A binder for this site has to cover exposed hydrophobic side chains spread over helices, strands and loops, while accommodating the charged residues and backbone groups among them. Burying nonpolar surface is generally favorable, but a polar group taken out of water needs a new partner. The target was the type I restriction enzyme R protein N-terminal domain-containing protein from Porphyromonas, and the binder was a 70-residue minibinder. All structures and outcomes described here were computed, and none has been tested by experiment.

The target sequence, possibly one domain of the protein: MKQGEGSDNTTGRGTIFDPLRQKYVALTPEERVRQVFVKFLMERMEYPMGLMANEYAIKVGRLEKRCDTVVFDRHLTPLMVIEYKAPHIALTQAVIDQVFRYNSVLRVPYIVITNGTQIGVFRVGYDGAPTEQLPHLPTYPSLLAL

The starting binder sequence: MKFKPASEKSLLFQLEFFEEYYEDISKEDLKDIIKRADSDFESVKDKAENEELYKEVKRRWEKLRKKILS

Predicted starting complex, target first:
């Protein structure tokens, strides 16, 4: 999805354009973190715009869980879930545990948590496999190779 | 799952992200971010496995920090 002119609506007043949802949304501190991070993913990490969705509900059997950002593989299967916090919320063990509790049923391979300057990147283990915290966010091609 | 503390490698990643996008962040949020980043750098200072990397990332952080606060 291509942003034409006025792509930088980040002046901090009221709303911000979300190219993934194709609409203006309320500009909260957390929403600013999301929009900056999604821009970073597309511009620096090779994540395709068409393979990401904001405020997306993943259905698992009878359950439906809304996720802040979902990244899909090329078969449109959820590959990574990204959760955002406002910049003033430090990424503590309690915050990480809460995000894991919310997302565990989704069985996605990767979970990312960020508040804009701190980032936790996890390759999630299931069925007895251990969860591993990665030292940095992989590029999209690297993510597919893992 | 145990959350690993900051390291010189994680600080490098966060710095590179911040260098690219700090102008998209409100000045109010930047104050909180700088405070937290300062704390993270202090926590790694005496624990870095790659001291040369830590010093370089710290130098770049101080340069950016001064630019933002000026």
């Amino acid at each position: 999805m291509k942003q034409g002119e006025g792509s930088d609506n980040t002046t901090g007043r009221g709303t911000i354009f979300d190219p993934l949802r194709q609409k203006y949304v309320a500009l909260t501190p957390e929403e600013r973190v999301r929009q900056v991070f999604v821009k970073f993913l597309m511009e620096r990490m090779e994540y395709p715009m068409g393979l990401m969705a904001n405020e997306y509900a993943i259905k698992v059997g009878r359950l439906e869980k809304r996720c802040d950002t979902v990244v899909f593989d090329r078969h449109l299967t959820p590959l990574m879930v990204i959760e955002y916090k406002a910049p003033h919320i430090a990424l503590t063990q309690a915050v990480i545990d809460q995000v894991f509790r919310y997302n565990s049923v989704l069985r996605v391979p990767y979970i990312v948590i960020t508040n804009g300057t701190q980032i936790g990147v996890f390759r999630v283990g299931y069925d007895g496999a251990p969860t591993e915290q990665l030292p940095h966010l992989p590029t999209y091609p690297s993510l597919l190779a893992l | 799952m145990k959350f690993k503390p900051a390291s010189e490698k994680s600080l490098l990643f966060q710095l590179e992200f911040f260098e690219e996008y700090y102008e998209d962040i409100s000045k109010e949020d930047l104050k909180d971010i700088i405070k937290r980043a300062d704390s993270d750098f202090e926590s790694v200072k005496d624990k870095a496995e790659n001291e040369e990397l830590y010093k370089e990332v710290k130098r770049r952080w101080e340069k950016l920090r001064k630019k933002i606060l000026s």

In the starting model, the binder's N-terminal loop lay along target Q93, F122 and Q133. Its first helix faced the target helix bearing V36 and F40, and its second met the target loops around P87 and T117. Each mutant was made from the working design, meaning the best design so far, and compared with it.

The S10F mutant showed essentially unchanged predicted binding. Serine in the binder's first helix had only grazed target P135, whereas phenylalanine reached target I119, V121, H136 and L137. However, the pose shifted, and binder F13 lost target I119 and L137. The new ring may have merely traded one set of contacts for another, and serine was retained.

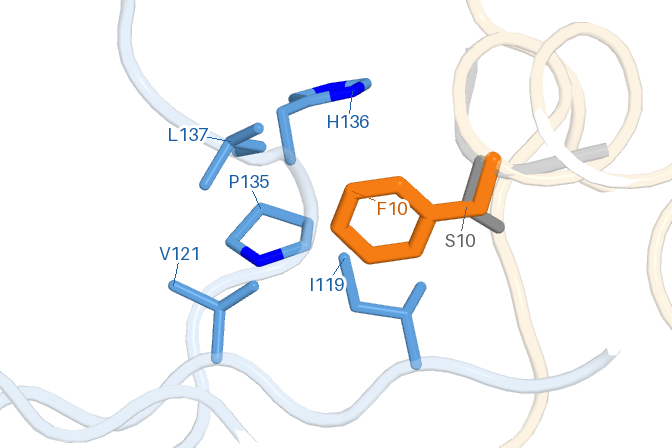
S10F near target I119, V121, P135, H136 and L137, with the old binder laid onto the new pose, the old side chain gray, the new one orange and target residues blue. Here and below, any dashes link polar atoms that lie close in one sampled model; the description keeps to bonds found in a majority of the models.

D32E was predicted to be on par with the working design. The longer acid, in the second helix, rested against target H88, which aspartate had only brushed. Meanwhile binder R36 exchanged its hydrogen bond to the H88 backbone for one to target T117. These changes apparently balanced, and the mutation was not kept.

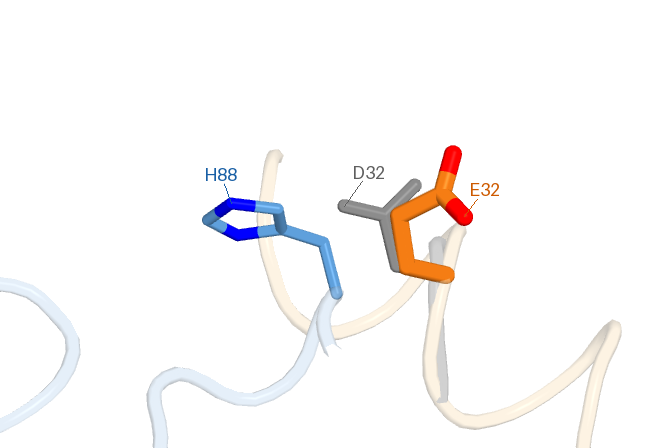
D32E beside target H88.

The modeled complex suggested that Q14M tightened binding. Glutamine in the first helix had hydrogen-bonded to the backbone of target T117 and touched Q118. Methionine kept only nonpolar contact with T117, while binder M1 gained target E132. One reading is that the hydrogen bond had scarcely repaid the cost of dehydrating an amide, so a flexible hydrophobic chain suited the spot better. Q14M entered the working design.

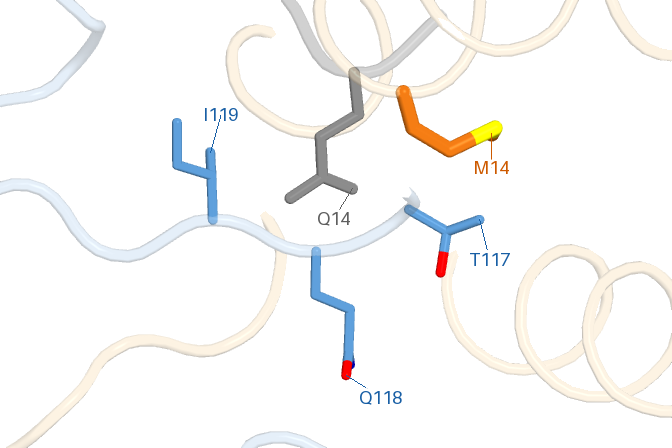
Q14M with target T117, Q118 and I119.

The F3T mutant showed greatly reduced predicted binding. In the N-terminal loop, phenylalanine had nestled among target L91, I96, F122 and Q133, with a backbone hydrogen bond to Q93. The mutant could not be placed reliably on the target, probably because threonine was too small to fill this mostly hydrophobic pocket.

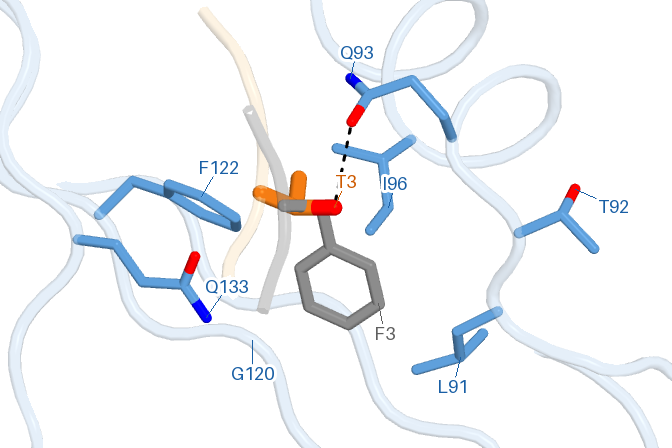
F3T amid target L91, Q93, I96, F122 and Q133.

M1Q was a predicted setback. The binder's first residue kept its backbone hydrogen bond to target Q93 and its contact with T131, but lost F122, E132 and Q133. Binder F3 also parted from target F122. A polar amide seemed a poor substitute for methionine's thioether beside that aromatic ring.

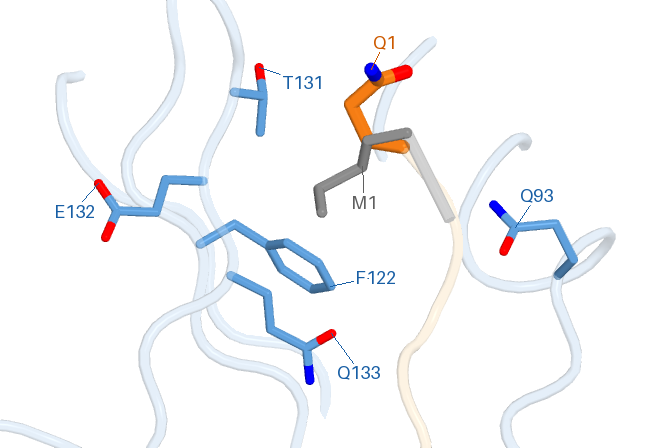
M1Q near target Q93, F122, T131, E132 and Q133.

F3E was computed to be strongly affinity-reducing. No dependable binding mode emerged, so the glutamate's contacts could not be read. Occupying the ring's old place against target L91, I96 and F122 would presumably have meant burying a charge as well as giving up aromatic packing.

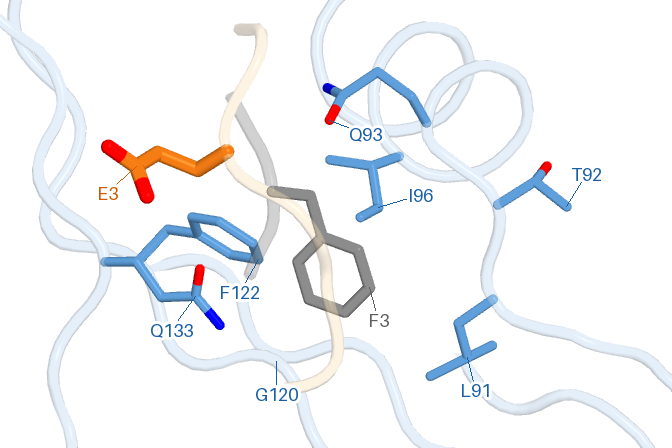
F3E amid target L91, Q93, I96, F122 and Q133.

The S26T mutant showed much better predicted binding. In the loop between the first two helices, threonine settled against target R32, which serine had hardly reached. Binder F18 gained target G116 and T117, and binder Y21 gained R44, although some contacts lapsed, including a backbone hydrogen bond between binder D24 and target R32. The branched side chain may have steadied the loop and seated the neighboring helix better. S26T was carried forward with Q14M.

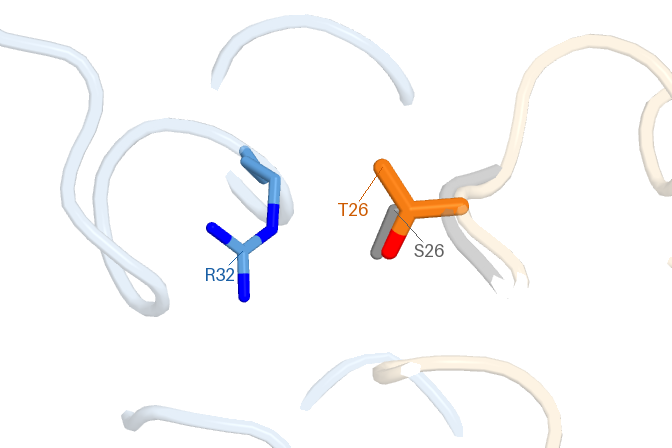
S26T beside target R32, with the old binder laid onto the new pose.

F18Y was predicted to bind far more loosely than the working design. This first-helix ring still lay on target G116 and T117, and its new hydroxyl hydrogen-bonded to the G116 backbone. Along the same helix, however, binder K9, F13 and M14 lost target P135, L137 and I119, respectively. Making room for the hydroxyl may have cost more than its bond returned.

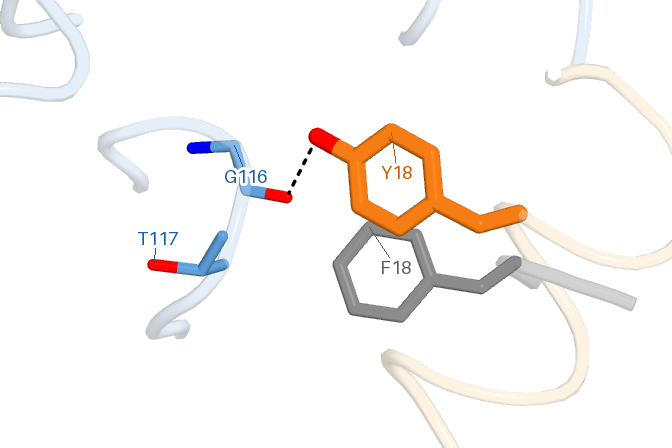
F18Y against target G116 and T117.

Modeling suggested that M1K loosened binding substantially. The backbone hydrogen bond to target Q93 survived, but packing against F122 and T131 disappeared and the pose shifted. A new salt bridge from binder E16 to target R44 did not compensate. Together with M1Q, this suggested a preference for a nonpolar side chain here, with charge tolerated least.

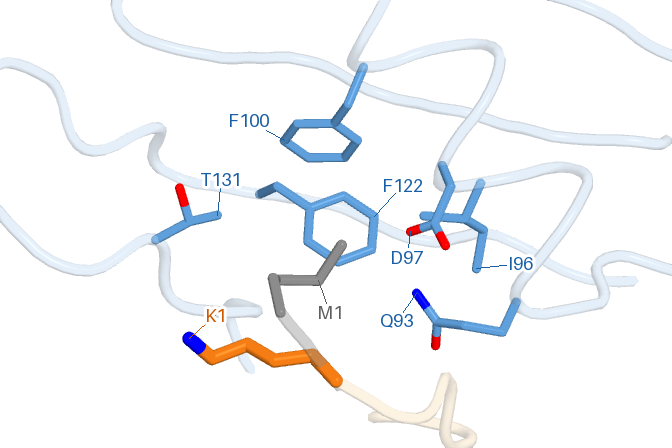
M1K near target Q93, I96, D97, F100, F122 and T131.

The K4G mutant showed sharply reduced binding in the prediction. Glycine made the same backbone hydrogen bond to target Q133 as lysine, so the local contacts did not explain the loss. The binder did shift, with its F3 leaving target F122 and Q133. Glycine's flexibility may have unsettled the loop that positioned that ring.

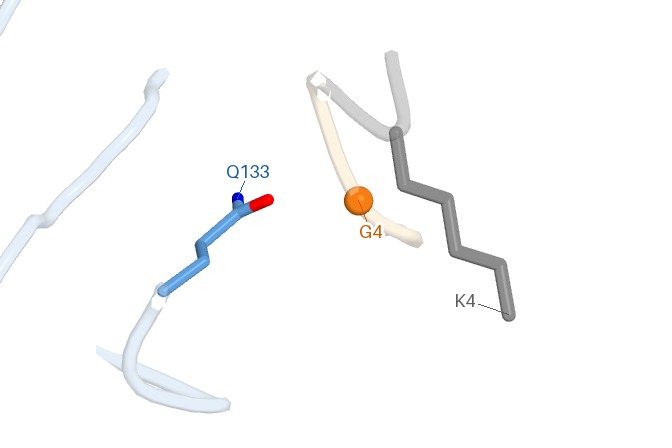
K4G beside target Q133.

F13S amounted to a large predicted setback. From the first helix, phenylalanine had spanned target F40, M45, I119, H136 and L137. With serine, the binder's placement became uncertain. A small polar residue presumably left this broad, largely hydrophobic patch uncovered.

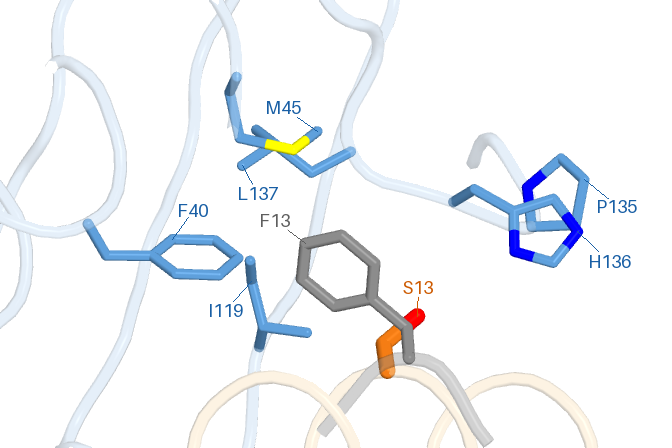
F13S among target F40, M45, I119, H136 and L137.

R36Q was expected to reduce affinity greatly. In the second helix, arginine had hydrogen-bonded to the backbone of target H88 and lain against A90, T117 and Q118. Glutamine retained only T117 and Q118. It seemed to give up arginine's reach while placing a polar amide where the hydrocarbon part of the chain had been.

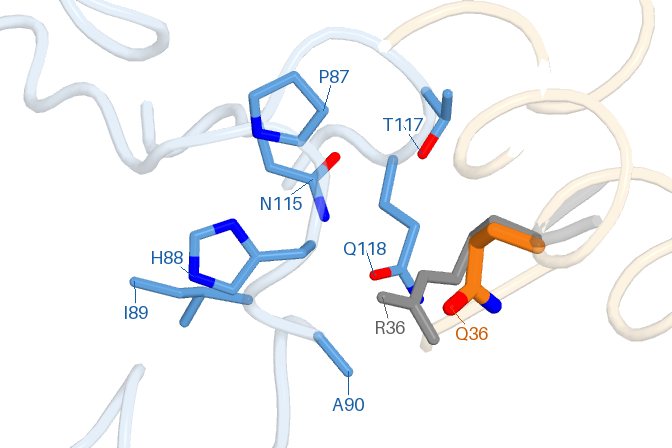
R36Q near target H88, A90, T117 and Q118.

The F17L mutant showed much poorer predicted binding. Leucine in the first helix kept target V36 and F40 and even added F37 and G116. Yet binder F13 lost target H136, binder F18 lost G116, and binder Y21 lost its hydrogen bond to E43. The flat ring may have held the helix in a position that suited its neighbors, so touching more residues did not mean fitting better.

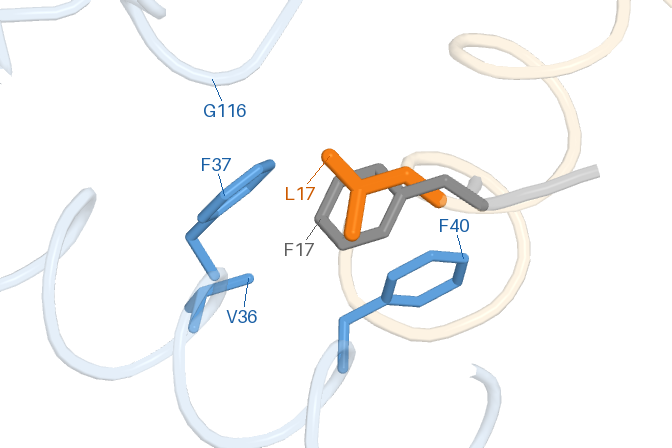
F17L with target V36, F37, F40 and G116.

D29A was predicted to leave the binder looser than the working design. Aspartate in the second helix had formed a salt bridge with target R32 and touched P87. Alanine made no lasting contact, and binder D32 lost target P87 and H88. The charge pair probably helped to tether this end of the helix.

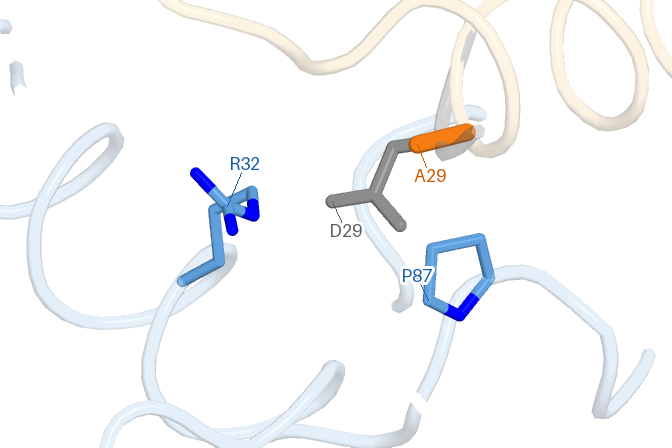
D29A near target R32 and P87.

The calculation suggested that D40F weakened binding severely. Aspartate, further along the second helix, had hydrogen-bonded to target Q118, and the mutant yielded no trustworthy arrangement of the complex. Phenylalanine could not supply that bond and may also have been too bulky, but this mutant could not separate the two effects.

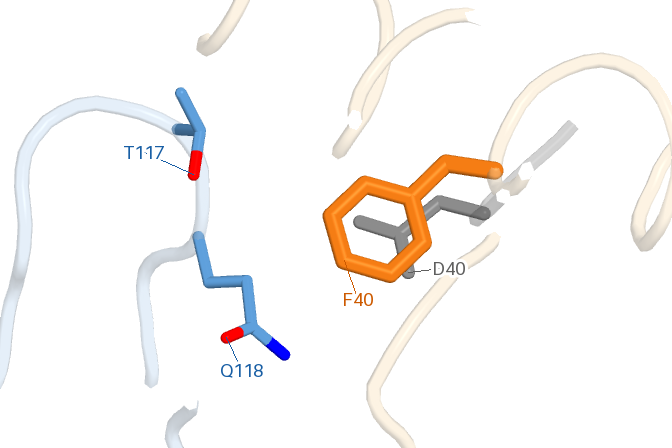
D40F beside target T117 and Q118.

The Y21V mutant showed a steep fall in computed binding. Tyrosine in the first helix had stretched across target V36, K39, F40 and R44 and hydrogen-bonded to E43. Valine reached only V36, and binder F13 and F18 also lost contacts. A long aromatic side chain with a polar tip appeared well matched to this border between hydrophobic and charged surface.

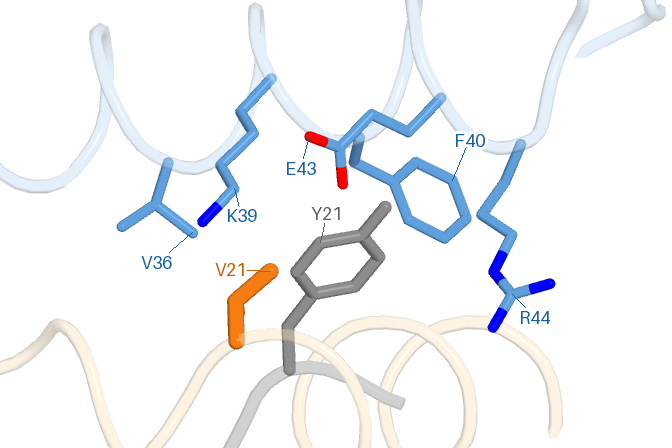
Y21V with target V36, K39, F40, E43 and R44.

R36I was a predicted improvement. Like glutamine before it, isoleucine lost the hydrogen bond to the target H88 backbone and stayed against T117 and Q118, so those contacts alone did not explain the opposite outcomes. A compact hydrophobic side chain was plausibly cheaper to bury, enough to outweigh the lost bond, whereas glutamine offered no such return. R36I joined the working design.

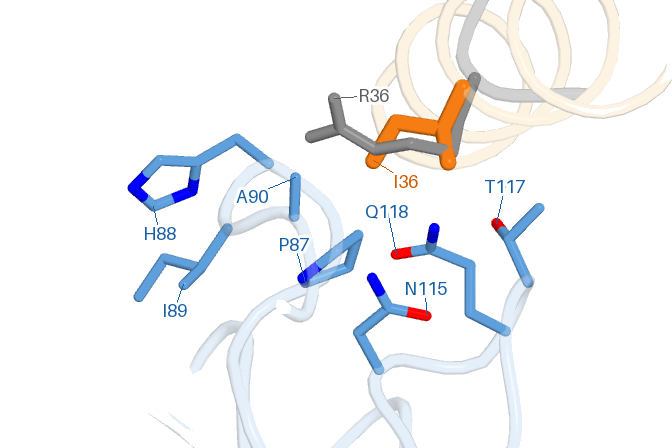
R36I near target H88, A90, T117 and Q118.

I25F was computed to be affinity-enhancing. Isoleucine in the loop between the helices had touched only target V36, while phenylalanine extended over R32 and V33 as well. Binder M14, F17 and D24 gained target G116, F37 and V36, respectively, although binder D29 lost some packing against R32. The larger ring probably covered the target helix more fully, and I25F was kept.

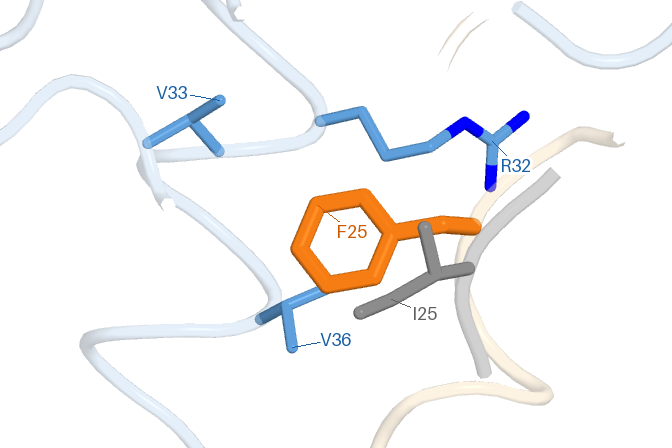
I25F against target R32, V33 and V36.

The best design overall was Q14M/I25F/S26T/R36I. Its interface was modeled with confidence, and it was predicted to bind far better than the starting design.

Its sequence: MKFKPASEKSLLFMLEFFEEYYEDFTKEDLKDIIKIADSDFESVKDKAENEELYKEVKRRWEKLRKKILS

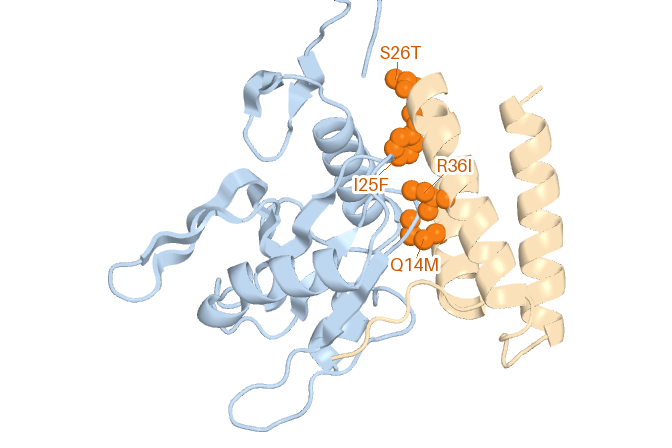
The whole final complex, with the target pale blue, the binder pale orange and the side chains that differ from the start as orange spheres.

For this target, the predictions favored a binder built around aromatic anchors: F3 among target L91, I96 and F122; F13 between target F40, I119 and L137; F17 over target V36 and F40; and Y21 reaching target E43. They favored nonpolar side chains at binder positions 14, 18 and 36, around target T117, where methionine, phenylalanine and isoleucine did best among those tried. Methionine was also preferred at binder position 1, as were phenylalanine at 25 and threonine at 26, the latter two against target R32. The polar pairings worth preserving included binder D29 with target R32 and binder D40 with target Q118.

The predictions disfavored shrinking the binder's aromatic anchors, placing polar or charged side chains at positions 1 and 3, and using glycine at 4, tyrosine at 18, alanine at 29, glutamine at 36 or phenylalanine at 40. Extra size at 10 or 32 brought no clear benefit. A new contact or hydrogen bond tended to be favored only when the main anchors stayed seated.